# Side-chain swaps in a nanobody against a Haloarculaceae helix-turn-helix protein

The target was a helix-turn-helix type 11 domain-containing protein from Haloarculaceae, possibly a single domain of it. The site centred on its N-terminal strand and a loop between two helices.

Target sequence: MARRVSVTDDEILEQFEMVDAPVRTAPEMAQELPIGQDGLRRRLKELEGEGRVVSRQVGARSVVWWKASIEASAAPES

Starting nanobody (VHH): QVQLQESGGGLVQAGGSLRLSCAASGSIYRINIMGWYRQAPGKEREFVATISRGRTANYADSVKGRFTISRDNAKNTVYLQMNSLKPEDTAVYYCAVWATINDDDDDAYIYWGQGTQVTVSS

In silico complex, binder last:
Amino acid sequence: MARRVSVTDDEILEQFEMVDAPVRTAPEMAQELPIGQDGLRRRLKELEGEGRVVSRQVGARSVVWWKASIEASAAPES
Amino acid sequence: QVQLQESGGGLVQAGGSLRLSCAASGSIYRINIMGWYRQAPGKEREFVATISRGRTANYADSVKGRFTISRDNAKNTVYLQMNSLKPEDTAVYYCAVWATINDDDDDAYIYWGQGTQVTVSS
């Protein structure tokens, strides 16, 4: 009996709470989550569109991600 | 399309040790998480331990310090070293595997082994 298992947004965001690894790549996060690498990239793009994570291209084909800070996401409308 | 082969169960005296193994094979892109659950007669299946592909391990409180989970990613095999066994550890132990079938999966699939009996006599 194989059942589909979906990773939640909270489980993805928890990957950024480790004190020694606040900046992550999709491949390294996919090692910790039950999701494919391309699937994870799509989820990260959605979270970025919602303002919950931020990305930076750090080379021609290298992208790093981190959790949007409360200070950054709570700027002037609070 | 994923087959799990468990081994290592058996009968052991209290205070003894056993090592469980579970090898996964089949149509697999990646095995993200592997682990062990157990079920004693008349009880719900309960979490024992998991280990991620990055080797992050999690344990139930009842087994911390006595059980050690590890994995060999090249062999798609998970191990559970069970030390200081107690009669309360008596159960059928099930291997569980969370695997993706291709790189673009948004989800994984969970697969279960057939179970292996561990019996700890007092």

All structures and binding outcomes were computed, and none was tested experimentally. Numbering runs sequentially along each chain and follows no antibody scheme. Every swap was made in the binder, on the running best.

## D103→I

There was reason to expect that D103→I would weaken binding. In CDR3, D103 had formed backbone hydrogen bonds with target Q37 and D38. Isoleucine removed a like charge near D38, yet the variant could not be placed reliably. Its branched side chain may have suited this polar turn poorly.

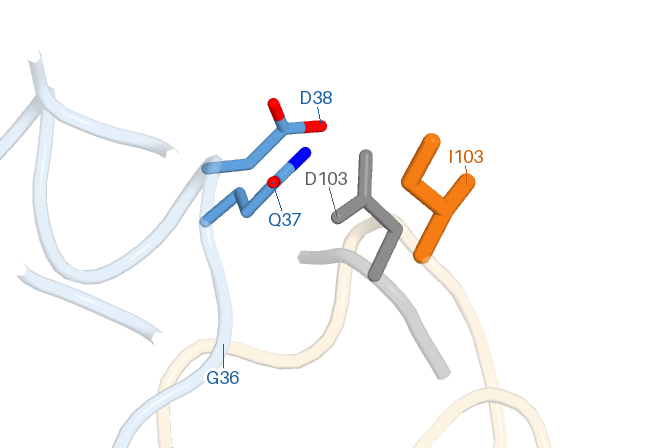
D103→I near target G36, Q37 and D38, with the old side chain gray, the new one orange and target residues blue. Throughout, dashed lines are the polar contacts of just the one model drawn; the text follows the consensus of the predictions, so the two can differ.

## T100→I

With T100→I in place, the binder was predicted to roughly match the running best. Both residues packed against target I35 from CDR3, and nearby contacts were reshuffled. Threonine's hydroxyl therefore seemed dispensable.

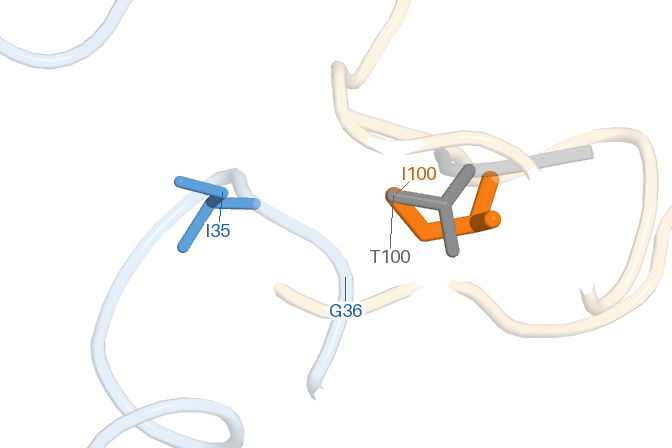
T100→I near target I35 and G36.

## D107→H

If D107→H was made, binding was likely to be comparable. This CDR3 position lost its salt bridge to target R4 and its contacts with V5 and S6, retaining only packing on R4. Binder D106 switched its salt bridge from target R42 to R4, perhaps compensating.

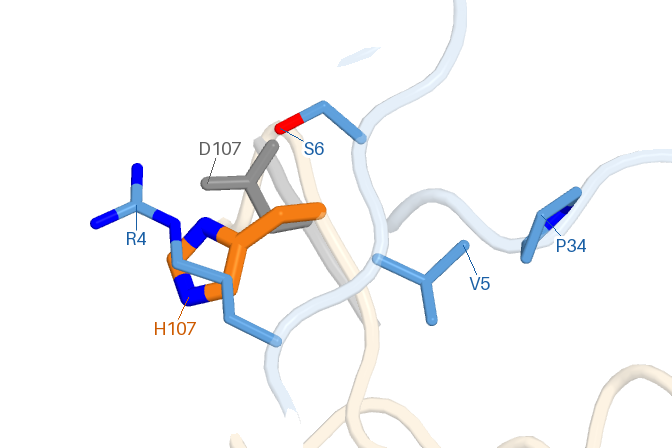
D107→H near target R4, V5, S6 and P34.

## R55→Y

The R55→Y change was predicted to be about neutral for binding. Neither residue made a lasting target contact from this CDR2 position.

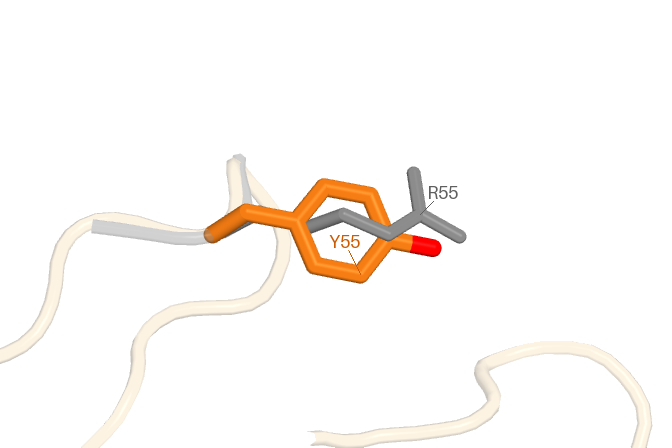
R55→Y, with no target residue close enough to be drawn.

## T100→A + A108→I

T100→A + A108→I gave a binder predicted to bind far more weakly than the running best, with no dependable bound structure. T100 had rested on target I35, while A108 in CDR3 had paired its backbone with target V5 and packed against P34. Lost packing at 100, crowding at 108, or both could have been responsible.

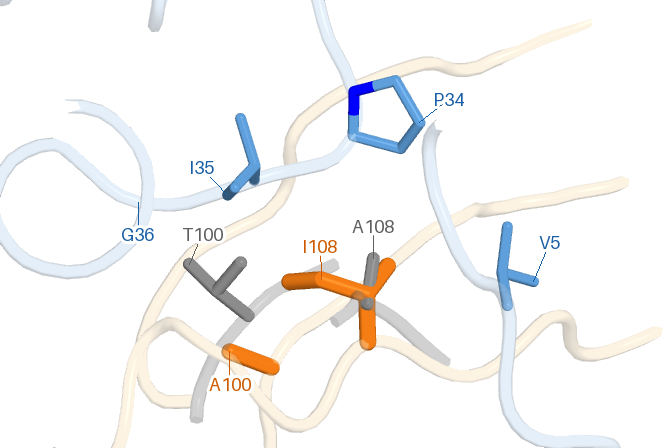
T100→A + A108→I near target V5, P34, I35 and G36.

## S52→N + T100→G

Against the running best, S52→N + T100→G likely lost on binding by a wide margin, and its placement was uncertain. S52 in CDR2 had hydrogen-bonded to target E32. Asparagine may have been too large there, or glycine may have loosened CDR3 and forfeited the packing on target I35.

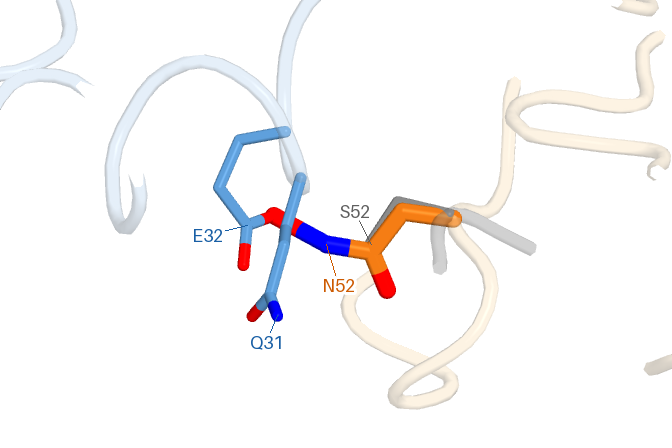
S52→N near target Q31 and E32.

## D107→Y + A108→M

There was reason to expect that D107→Y + A108→M would weaken binding greatly. The original residues had lain along target R4, V5 and S6, with A108 also against P34, and the variant had no reliable binding geometry. This second enlargement of A108 hinted at limited room, although neither was tested alone.

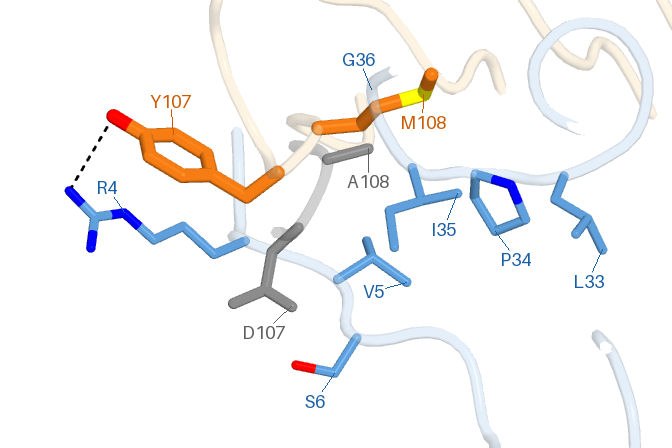
D107→Y + A108→M near target R4–S6 and L33–G36.

## S52→G

With S52→G in place, the binder was predicted to outperform the running best, and the swap was carried forward. Serine's hydrogen bond to target E32 disappeared, but the backbone of binder G54 now bonded to E32. In CDR1, I33 gained packing on target E32 and L33, while N32 lost packing on target L33 and P34. Removing the side chain may have let both loops settle around E32.

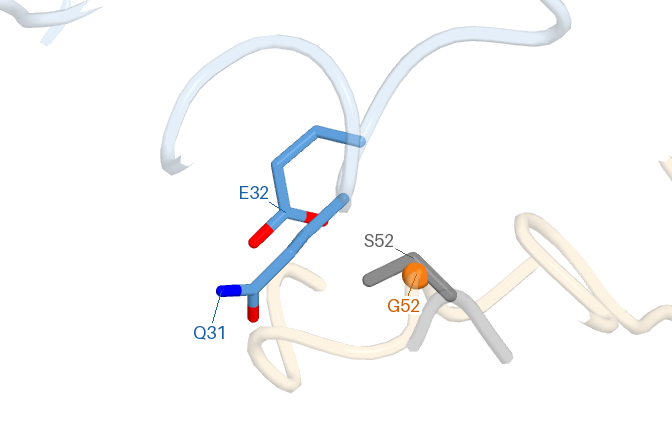
S52→G near target Q31 and E32.

## I101→R + D107→Q

If I101→R + D107→Q was introduced, binding was likely to be better, and both swaps were kept. Q107 traded the salt bridge with target R4 for packing and preserved the hydrogen bond to S6. Binder W98 gained packing on target V5. Neither residue at CDR3 position 101 touched the target consistently, but the gain could not be assigned to one swap.

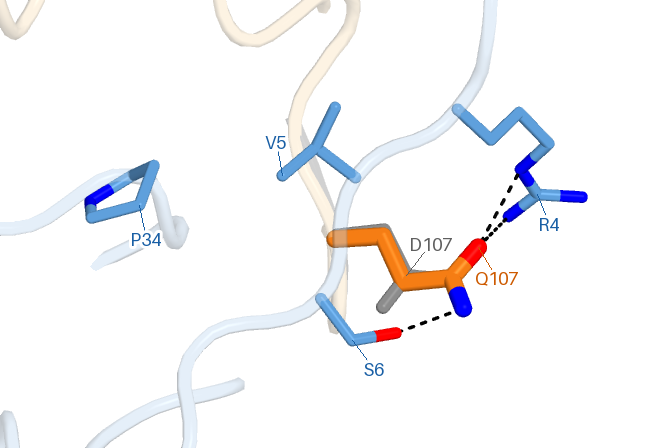
D107→Q near target R4, V5, S6 and P34.

## Y109→T

The Y109→T change was predicted to help binding and joined the running best. In CDR3, threonine kept tyrosine's packing on target A2 and hydrogen-bonded to R4 instead of packing on it. Binder D105 gained a salt bridge to R4, and R101 packed against R4 despite their like charges, while some contacts with target V5, P34 and G39 lapsed. Removing the ring may have opened access to R4.

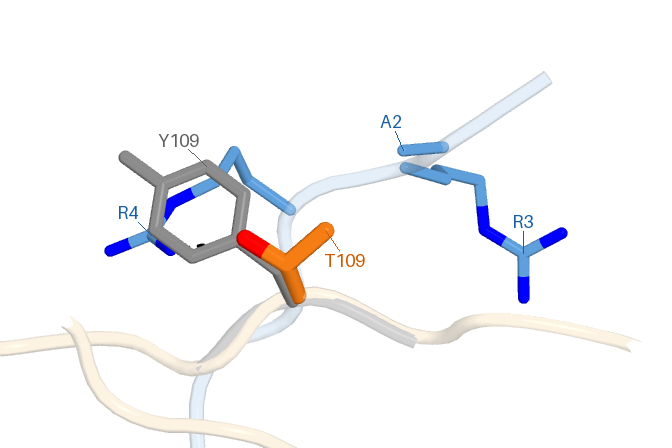
Y109→T near target A2, R3 and R4.

## R101→M + Y111→P

R101→M + Y111→P gave a binder predicted to bind far more weakly than the running best, with no trustworthy placement. R101 had packed on target R4, and Y111 in CDR3 on target A2. Proline restricts the backbone and may have disturbed the pairing of binder I110 with target R3, although methionine could also have contributed.

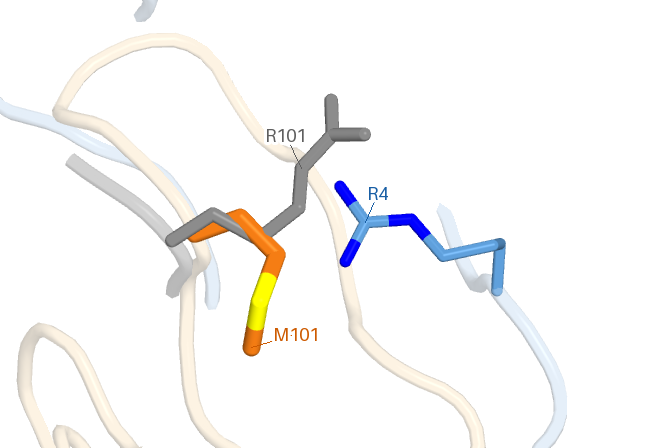
R101→M near target R4, with the variant laid onto the earlier design's pose.

## D105→T + Y111→M

Against the running best, D105→T + Y111→M likely lost on binding. In CDR3, T105 kept the backbone bond to target G36 but could not form the salt bridge to R4, and M111 only grazed target A2. Binder R101 and Q107 also lost contacts with the target strand. Either swap could have loosened the hold on this end of the target.

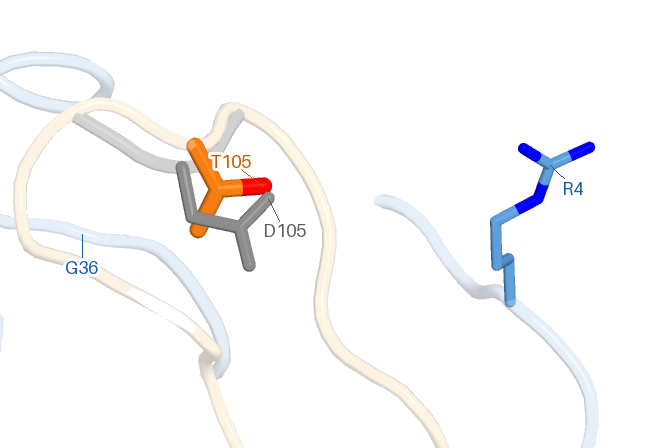
D105→T near target R4 and G36.

## D104→S

There was reason to expect that D104→S would leave binding about the same. Serine kept this CDR3 position's backbone hydrogen bond to target R42. Losing the salt bridge to R42 may have been offset by removing a like charge near target D38.

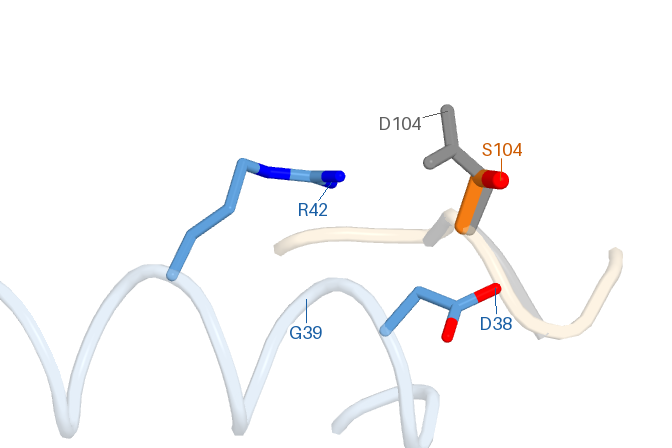
D104→S near target D38, G39 and R42.

## T109→A

With T109→A in place, the binder was predicted to roughly match the running best. Alanine lost the hydrogen bond to target R4 and only brushed the target, while binder D103 regained a backbone bond to target G39. Threonine's earlier advantage over tyrosine thus probably owed more to size than to its hydroxyl.

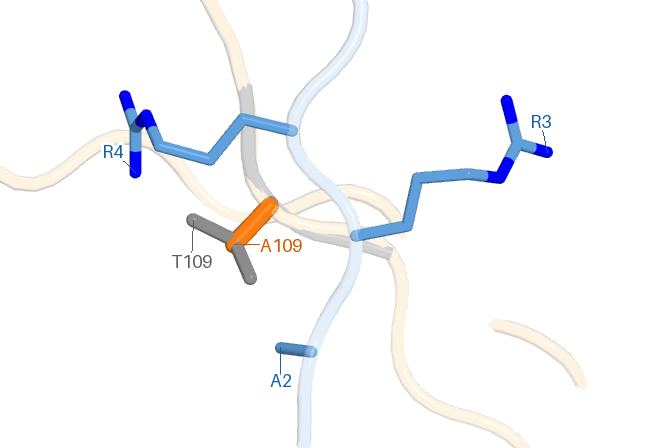
T109→A near target A2, R3 and R4.

## R53→K

If R53→K was made, binding was likely to be comparable. In CDR2, lysine preserved both the backbone hydrogen bond and the packing with target Q31, consistent with a conservative swap between long, basic side chains.

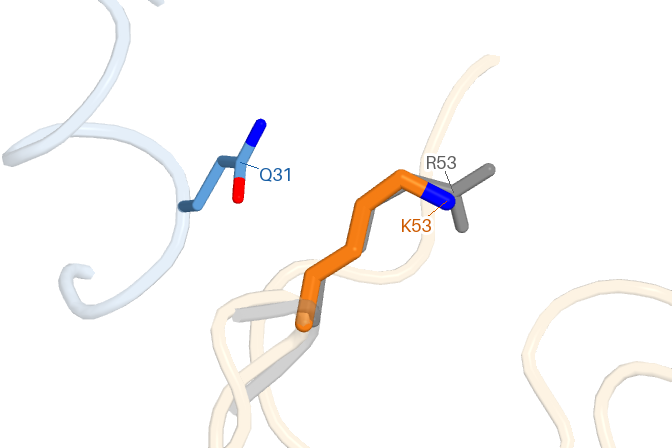
R53→K near target Q31.

## I33→P

The I33→P change was predicted to hurt binding. Isoleucine had packed across target E32, L33 and P34, whereas proline reached only P34. Binder N32 gained contacts with target Q31 and E32 but lost its hydrogen bond to the I35 backbone, suggesting that proline displaced CDR1.

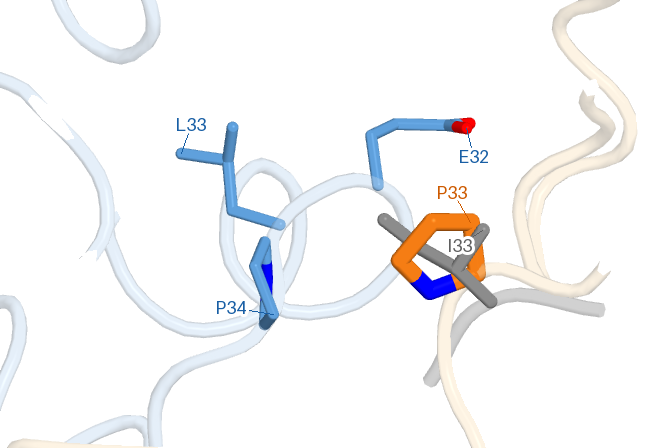
I33→P near target E32, L33 and P34.

## Final design and target preferences

The overall best carried S52→G + I101→R + D107→Q + Y109→T. It was predicted to bind far better than the starting design, with moderate confidence in the modelled interface.

Final sequence: QVQLQESGGGLVQAGGSLRLSCAASGSIYRINIMGWYRQAPGKEREFVATIGRGRTANYADSVKGRFTISRDNAKNTVYLQMNSLKPEDTAVYYCAVWATRNDDDDQATIYWGQGTQVTVSS

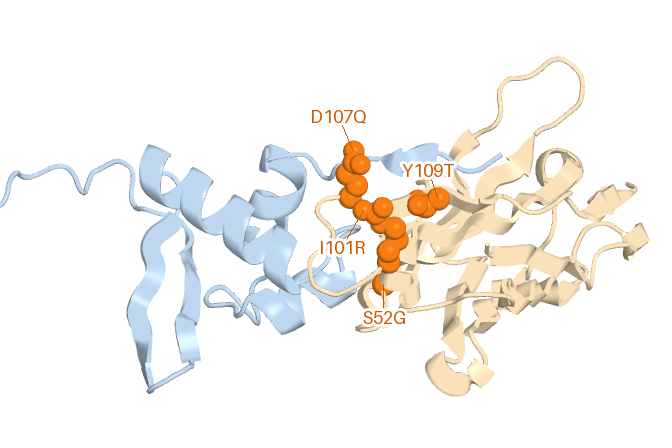
The final complex, with the target pale blue, the binder pale orange and side chains that differ from the start as orange spheres.

The predictions favored a CDR3 that paired with the target strand, with binder A108 and I110 bonding through their backbones to target V5 and R3. Around target R4, they favored a small residue at binder 109, alongside D105 and the jointly introduced R101 and Q107. At target A30–I35, they favored glycine at binder 52 and isoleucine at 33, with N32 bonding to the target backbone and threonine or isoleucine at 100 covering I35. Binder D103, D104 and D106 met the helix spanning target Q37–R42, although the charge at 104 appeared optional.

The predictions argued against isoleucine at binder 103 and proline at 33. Enlarging A108, shrinking T100, and replacing D105 or Y111 also looked unfavorable, but these were tested only in paired swaps.